# Strand pairing and side-chain packing on the flavin reductase RutF

Exposed β-strands set a binder a double chemical problem: their backbone groups need well-aligned hydrogen-bond partners, while the side chains between them need covering without crowding. The target here was RutF, a flavin reductase (DIM6/NTAB) family NADH-FMN oxidoreductase from Pseudomonadota.

Target sequence: MPPKLTVVLDKATSTRALVEGSGTFVIQVPTAAQLHLTHAVGTRSLADEPDKLARAGVELFAREGHDLPFVAGCSAWLACRLIPEPHNQNTYDLFIGEVVAAWADTRVFSDGHWHFENADPSLRSLHYIAGGQFYAIGESLTV

Starting minibinder, 71 residues: RLVAMSSADDDDGDRYRFYEDEDGDYQLVVTATQVSDSDGDLFDLDLTLTWYDEDGNERSSSLSAVALIIA

Modelled complex:
């Protein structure tokens, strides 16, 4: 069985409408190098700005067997298919899906673990606070 | 099932793989919650991979990070 996933999608978003319409989507994990595109894409609606991806400098590619929008330069990608659960979706904004394929950049993921400490700092994951403020993941600490 | 893709420029095979065997004890738990934002595609992602190694020991790793969802 493919791995199962949950996503909470607000009723008012264009992303929810696209996921419900197509039944497929890609979860993208951007890097610190992609700070500006992450903010630009993540805070603007396609409904208001249909060319937002191009204006943010996003390069999309498809993978063999997966004609889905993959963002070049991310550290990981999850290709997902929606399992329709109308009650969960309508009542709780909860979407159940399955991961049909996943990839990660081996500069930051190997042997089942994430490793940012030995890679260029530009490959570190981002963490959003508010108002356009992000942190990159910090130094590795080991007990 | 999870499948890794390789780059012809970068390695001798797969660049990376999340893996689930249909008969194995692998799990991938993904939760994504939209960050407070009008109509944005920015999410808080929690990703946990759990598997059993060849000795039968449970292994686990996690990532919390922002993510984009594009459909």
């Amino acid at each position: 069985m493919p791995p199962k996933l949950t996503v909470v999608l607000d009723k008012a978003t264009s992303t929810r409408a696209l996921v419900e319409g197509s039944g497929t989507f890609v979860i993208q994990v951007p890097t610190a190098a992609q700070l500006h595109l992450t903010h630009a894409v993540g805070t603007r609606s396609l409904a208001d700005e249909p060319d937002k991806l191009a204006r943010a400098g996003v390069e999309l590619f498809a993978r063999e067997g997966h004609d889905l929008p993959f963002v070049a330069g991310c550290s990981a990608w999850l290709a997902c298919r929606l399992i329709p659960e109308p009650h969960n979706q309508n009542t709780y904004d909860l979407f159940i899906g399955e991961v049909v394929a996943a990839w990660a950049d081996t500069r930051v993921f190997s042997d089942g673990h994430w490793h940012f400490e030995n890679a260029d700092p530009s490959l570190r994951s981002l963490h959003y606070i508010a108002g356009g403020q992000f942190y990159a993941i910090g130094e590795s600490l080991t007990v | 099932r999870l499948v890794a893709m390789s780059s012809a420029d970068d390695d001798d095979g797969d660049r990376y793989r999340f893996y689930e065997d249909e008969d194995g004890d692998y799990q991938l738990v993904v939760t994504a919650t939209q960050v407070s934002d009008s109509d944005g595609d920015l999410f808080d992602l929690d990703l946990t991979l759990t598997w059993y190694d060849e000795d039968g020991n449970e292994r686990s790793s996690s990532l919390s990070a922002v993510a984009l969802i594009i459909a």

All structures and outcomes below were computed from models of the interface, not measured. Each mutant was built on the best design so far, the reference, and compared with it. Swapped residues belong to the binder, and the partners they touch belong to the target.

## The C-terminal strand and its approach

The first mutant combined Arg1Asn, Glu22Thr, Leu63Ala and Ala67Asp. In strand 5, Leu63 had packed on the target's Trp114 and Phe116, and Ala67 had grazed Ile27, Gln28 and Pro30; loop residues Arg1 and Glu22 had only brushed Pro2 and Met1, respectively. The mutant ranked far worse, and no reliable bound arrangement emerged. Lost aromatic cover or a poorly solvated carboxylate could have been responsible, but neither was tested alone.

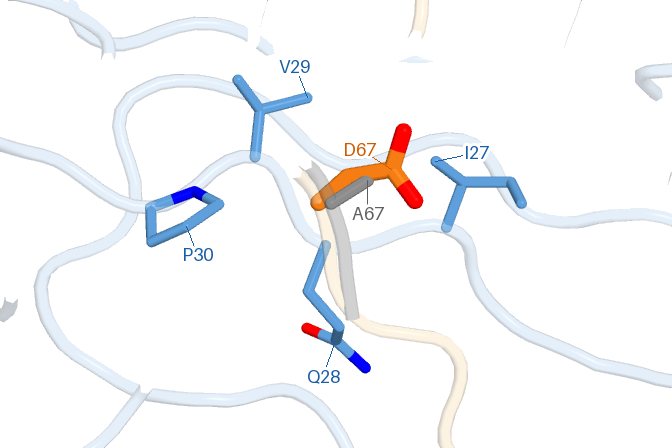
Ala67Asp beside target Ile27, Gln28, Val29 and Pro30, with the old side chain gray, the new one orange and target residues blue. Here and below, any dashes link polar atoms that lie close in one sampled model; the discussion ignores those that don't recur across predictions.

Leu68Phe changed a strand 5 residue that paired its backbone with the target's Gln28 and lay against Gln28, Thr38 and Val41. The swap was predicted to be neutral and was not kept. The ring added Pro30, Leu37 and Val71, but binder Leu42 lost its backbone bond to target Gly42, perhaps cancelling the gain.

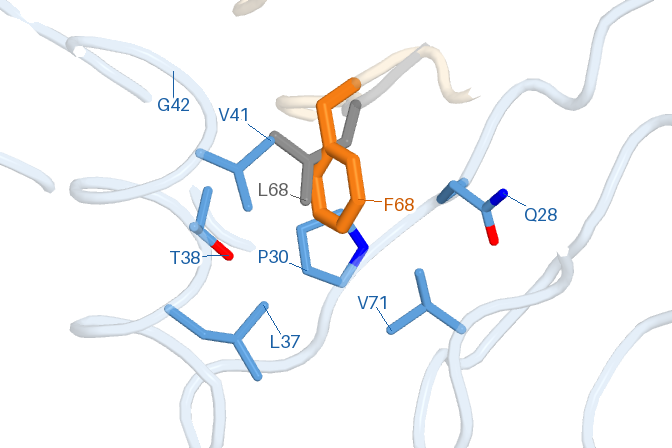
Leu68Phe among target Gln28, Pro30, Leu37, Thr38, Val41 and Val71.

Ser60Gln lengthened a strand 5 side chain that had scarcely reached the target's His113. Predicted affinity held level, and the reference stayed. Glutamine found no lasting partner, suggesting a peripheral position.

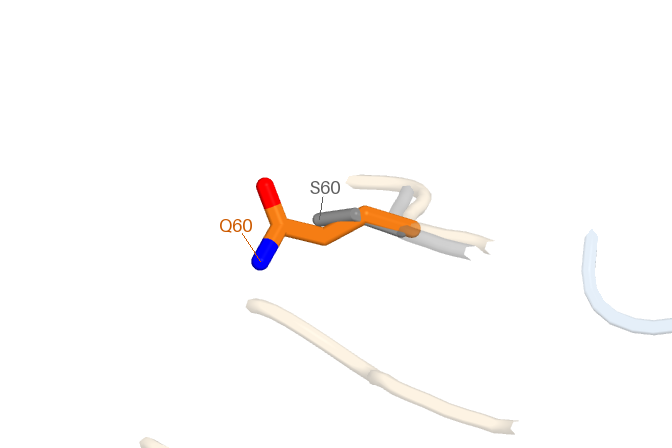
Ser60Gln, with no target residue near enough to draw.

## The central sheet and the chain termini

Ala4Arg, Tyr16Met, Val30Gln and Ser61Gln came together. Ala4 had skimmed the target's Ala102 and Trp103, and Tyr16 had rested on Phe109. Val30, in strand 3, had covered Leu5 and Leu78 and paired with Thr6, while Ser61 had bonded to the Gly112 backbone and touched His113. This mutant underperformed badly in silico. Arg4 had no stable partner, Met16 left Phe109, and Gln61 bonded to His113 instead. Gln30 lost the Thr6 pairing and placed an amide against leucines, a plausible but unisolated cost.

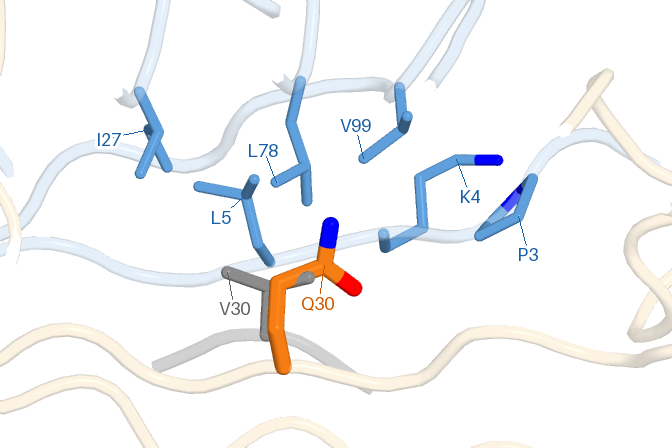
Val30Gln near target Pro3, Lys4, Leu5, Ile27, Leu78 and Val99.

Arg1His replaced the binder's first residue, then in faint contact with the target's Pro2. It ranked about the same and was set aside. His1 made backbone hydrogen bonds with Thr106 and leaned on Arg107, so new contacts at this terminus did not guarantee a gain.

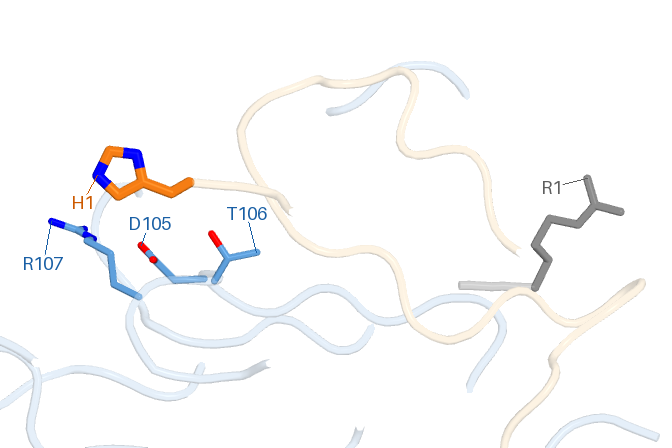
Arg1His near target Asp105, Thr106 and Arg107, with the old binder laid onto the new pose.

Ala67Thr altered the small strand 5 residue bordering the target's Ile27, Gln28 and Pro30. It was predicted to weaken binding. Threonine packed on Ile27 and bonded to the Gln28 backbone, which does not explain the loss. The spot may disfavor larger, more polar groups, consistent with the earlier aspartate mutant.

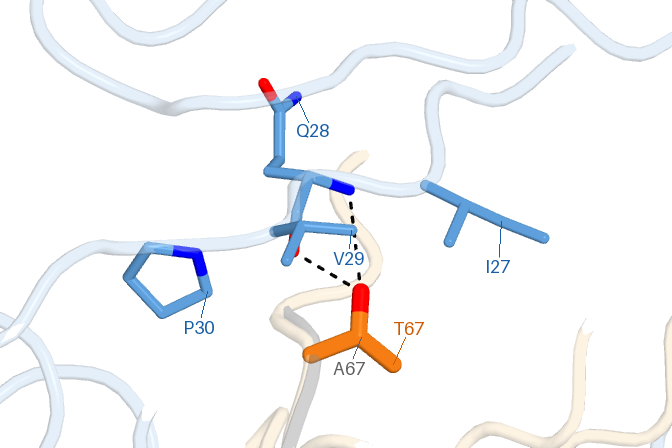
Ala67Thr beside target Ile27, Gln28, Val29 and Pro30.

Ile70Leu moved a side-chain branch near the end of strand 5, where isoleucine had paired with the target's Val26 and packed on Pro69. Predicted affinity rose, and this became the reference. Leucine kept both contacts and reached Leu53, probably because branching farther from the backbone suited this nonpolar hollow. Elsewhere, binder Val30 gained a backbone bond to target Lys4.

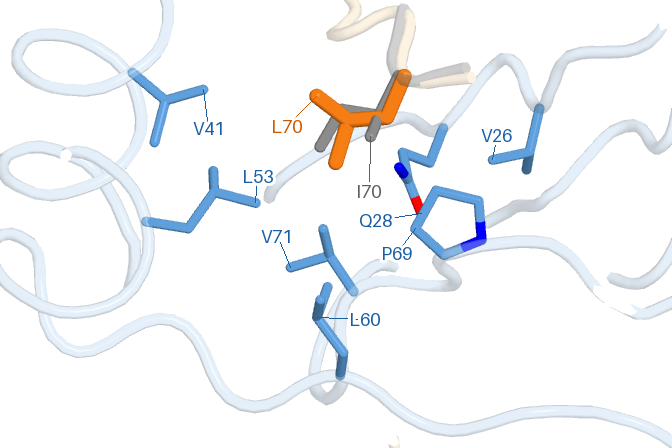
Ile70Leu among target Val26, Gln28, Val41, Leu53, Leu60, Pro69 and Val71.

Leu2Tyr changed a strand 1 residue with no persistent partner in this reference. The prediction was neutral, so leucine remained. Tyrosine only brushed the target's Thr106, apparently burying too little to matter.

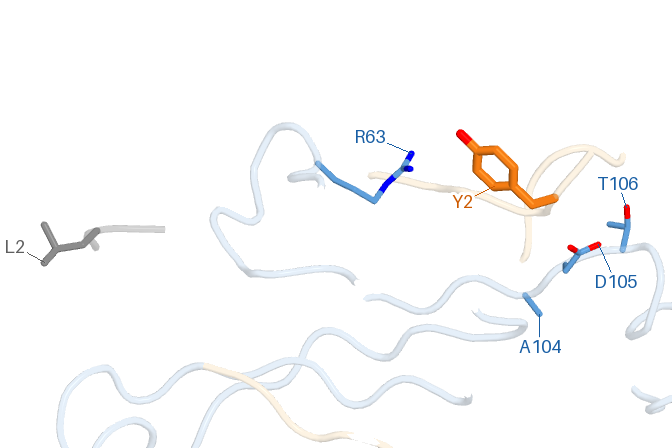
Leu2Tyr near target Arg63, Ala104, Asp105 and Thr106, with the old binder laid onto the new pose.

## Along the target's N-terminus and Glu98 to Phe109

Met5Phe, Arg17Phe, Gln34Pro and Ser36Pro formed the next mutant. Met5 in strand 1 and Ser36 in a loop had lacked regular partners. Arg17, in strand 2, had grazed the target's Ala102 and Trp103, and Gln34, in strand 3, had grazed Val8, Asp10 and Thr13. The set outperformed the reference in silico and replaced it.

The binder shifted on the target. Phe5 paired with Ala102 and packed on Ala102 and Phe109, Phe17 covered Pro3 and Val99, Pro34 met Val8, and Pro36 lightly touched Tyr128. Binder Arg1 also gained backbone bonds to target Thr106. Nonpolar burial and added strand pairing probably helped, though no single swap could be credited.

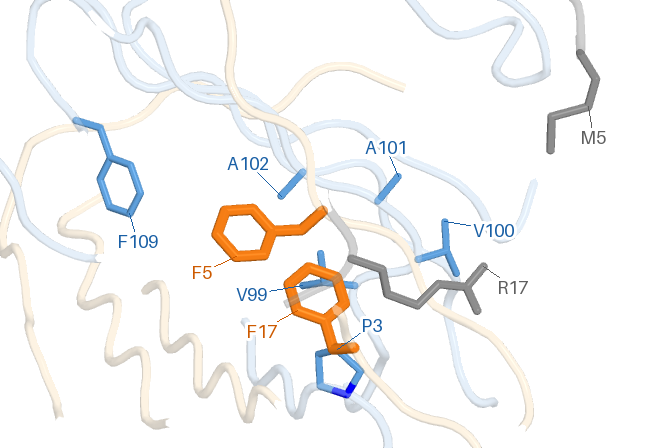
Met5Phe and Arg17Phe near target Pro3, Val99, Val100, Ala101, Ala102 and Phe109, with the old binder laid onto the new pose.

Ser7Leu followed in strand 1, where serine had offered only backbone pairing with the target's Val100. It was predicted to strengthen binding and was carried forward. Leucine preserved the pairing and packed on Pro2, Pro3, Glu98 and Val100, seemingly filling a largely nonpolar space that serine had left open.

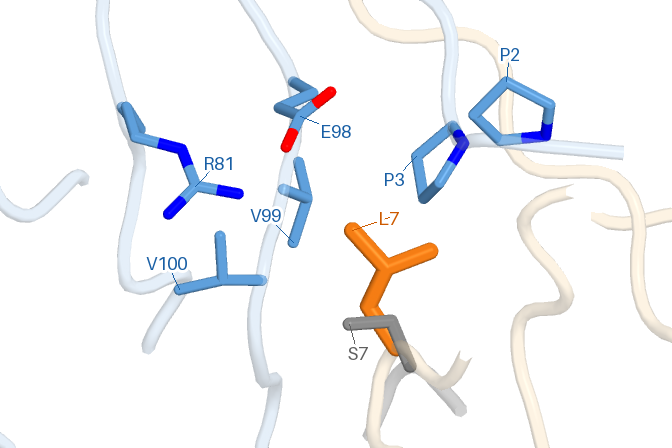
Ser7Leu among target Pro2, Pro3, Arg81, Glu98, Val99 and Val100.

Leu7Phe then put a ring in that same space beside the target's Val100. It ranked worse, and leucine stayed. Phenylalanine touched Pro3, Val99 and Val100 but gave up Pro2, Glu98 and the backbone pairing, while binder Phe17 lost target Val99. The ring was probably too bulky to let the strands align.

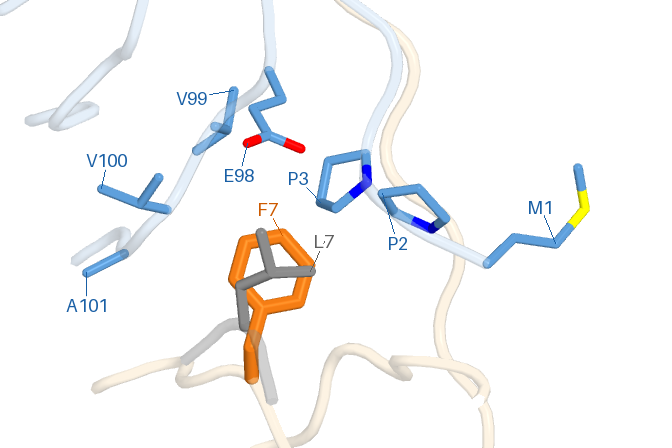
Leu7Phe among target Met1, Pro2, Pro3 and Glu98 to Ala101.

Phe5Tyr, Phe17Val, Gln27Met and Leu47Ile were tried together. Phe5 had engaged the target's Ala102 and Phe109, Phe17 had covered Pro3 and Val99, Gln27 had lain on Met1, and Leu47 had skimmed Leu78 and Trp114. The combination was predicted to be deleterious. Met27 stayed on Met1 and Ile47 packed on Leu78, but Tyr5 lost its hold and Val17 moved to Ala104 and Thr106. This suggested a changed strand alignment, with the responsible swap unresolved.

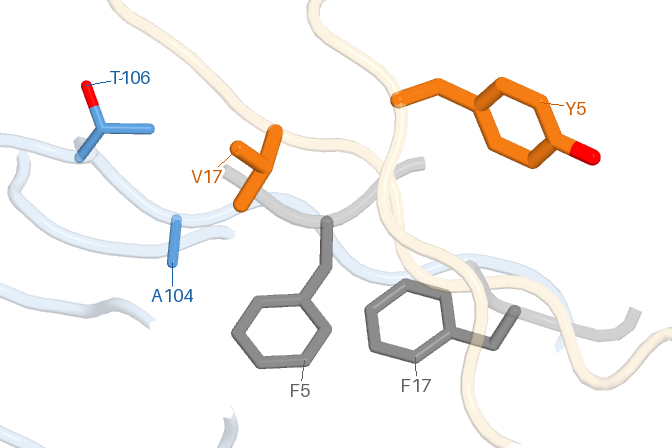
Phe17Val and Phe5Tyr with target Ala104 and Thr106, the old binder laid onto the new pose.

Ala4His enlarged a strand 1 residue resting on the target's Trp103. The ranking barely moved, and alanine was retained. Histidine rested on the same tryptophan, so its extra bulk appeared tolerated but unproductive.

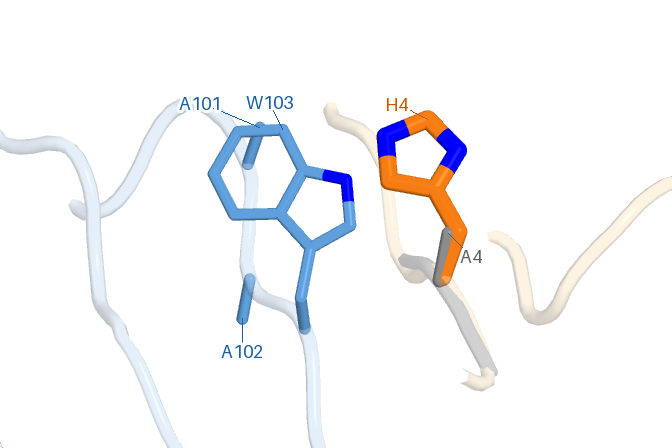
Ala4His beside target Ala101, Ala102 and Trp103.

## The binder's outer strands

Phe5Gln, Leu7Ser, Leu63Phe and Ser64Asn spanned strands 1 and 5. Phe5 and Leu7 had paired with the target's Ala102 and Val100 and packed around them, Leu63 had covered Trp114 and Phe116, and Ser64 had made a backbone bond to His127. Predicted affinity fell. Phe63 added Ser125, but Asn64 lost its bond, and neither Gln5 nor Ser7 kept a stable contact. Making strand 1 polar was a likely contributor, given the earlier result for Ser7Leu alone.

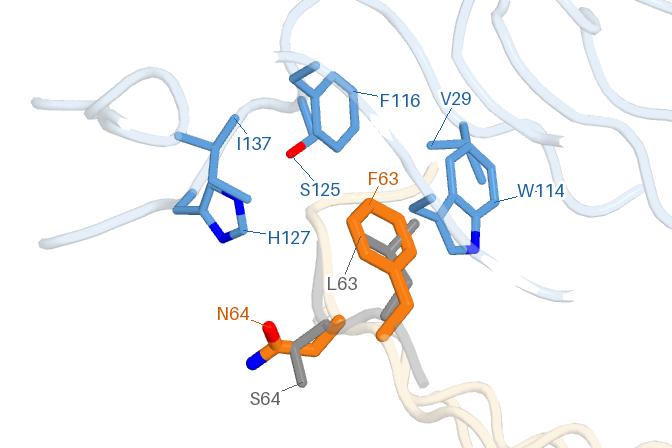
Leu63Phe and Ser64Asn near target Val29, Trp114, Phe116, Ser125, His127 and Ile137.

Another mutant carried Phe17Leu, Leu47Ile, Ser61Asn and Leu70Phe. Phe17 had spanned the target's Pro3 and Val99, Leu47 had bordered Leu78 and Trp114, Ser61 had engaged Gly112 and His113, and Leu70 had met Val26 and Pro69. It underperformed in silico. Phe70 added Val41, Leu53, Leu60 and Val71, Asn61 bonded to the Trp114 backbone, and Ile47 remained marginal. However, Leu17 lost Val99, and binder Leu7 lost target Pro2 and Glu98. Those losses may have outweighed the gains, or Phe70 may have crowded its hollow.

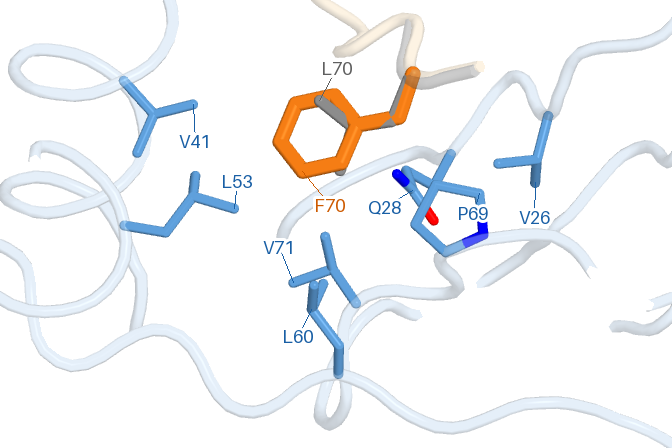
Leu70Phe among target Val26, Gln28, Val41, Leu53, Leu60, Pro69 and Val71.

Leu2Gln, Val3Met and Ala4Asp in strand 1 accompanied Ala32Val in strand 3. Leu2 had by now settled on the target's Trp77, Trp103 and Asp105. Val3 had paired with Ala104 and packed on Thr106 and Phe109, Ala4 had touched Trp103, and Ala32 had paired with Thr6 and Val8 beside Val7. The mutant ranked worse. Gln2 and Asp4 disengaged, Met3 only grazed Ala101, and Val32 kept Val7 but lost its pairing. Polar groups facing tryptophans and disrupted backbone bonds were both plausible causes.

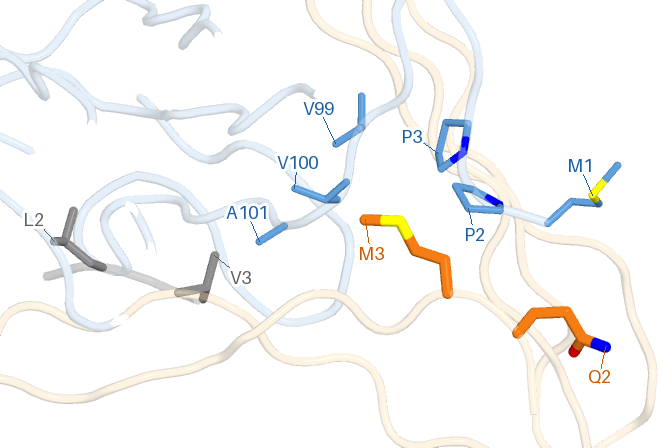
Val3Met and Leu2Gln near target Met1 to Pro3 and Val99 to Ala101, with the old binder laid onto the new pose.

Arg1Met removed a positive charge from the terminal residue, which now touched the target's Thr106 and bonded to it through the backbone. The swap was predicted to weaken binding. Methionine made no lasting contact, and binder Leu2 and Val3 lost target Trp77 and Ala104, respectively. The strand's tip seemed to loosen, although the lost backbone bonds do not explain why the side chain mattered.

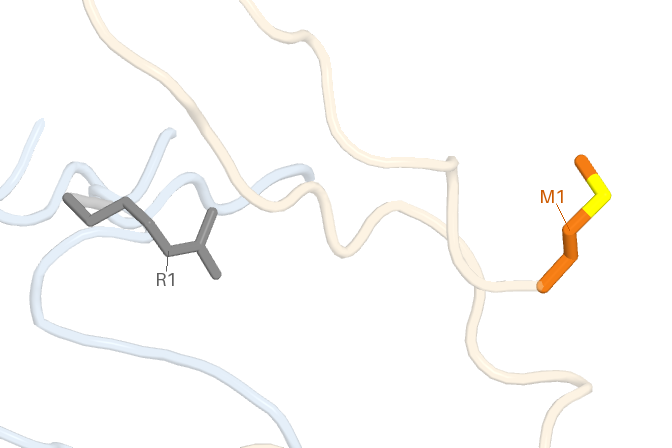
Arg1Met, with the old binder laid onto the new pose and no target residue near enough to draw.

## The whole interface

The best design was the Ser7Leu mutant, which also carried Ile70Leu, Met5Phe, Arg17Phe, Gln34Pro and Ser36Pro. It ranked far better than the start, with a confidently predicted interface.

Final sequence: RLVAFSLADDDDGDRYFFYEDEDGDYQLVVTATPVPDSDGDLFDLDLTLTWYDEDGNERSSSLSAVALILA

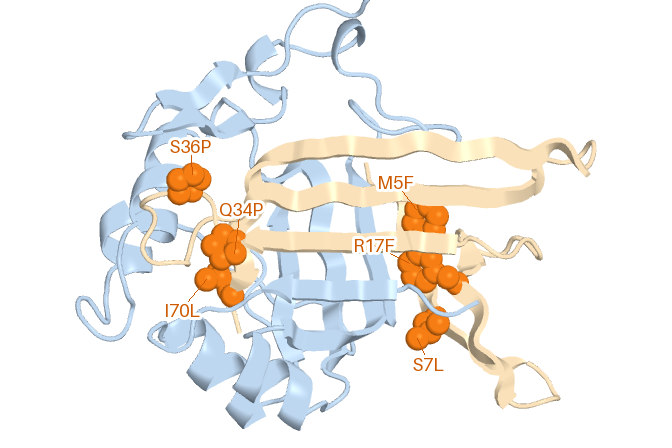
The final complex, with the target pale blue, the binder pale orange and side chains that differ from the start as orange spheres.

The predictions favored backbone pairing along three stretches: binder strand 1 with target Val100 to Thr106, strand 3 with Lys4 to Val8, and strand 5 with Val26, Gln28 and Leu126. Single swaps most clearly supported medium-sized aliphatic side chains, with leucine preferred over serine or phenylalanine at binder position 7 and over isoleucine at 70. They also favored arginine over methionine at 1 and alanine over threonine at 67.

Evidence from combined swaps, which was less certain, favored phenylalanine at binder positions 5 and 17, over target Phe109 and the Pro3/Val99 patch, and nonpolar residues at 2, 30 and 63. The prolines at 34 and 36 were never tested separately. Binder Leu42 and Val66 on target Tyr128 and Phe134, and the salt bridge from binder Asp41 to target Lys52, were present in the starting and final models but were never varied.

Extra bulk at binder positions 4, 60 and 68 brought no predicted benefit. The models argued against polar swaps on the nonpolar faces of the paired strands, and against side chains that added packing at the expense of backbone pairing.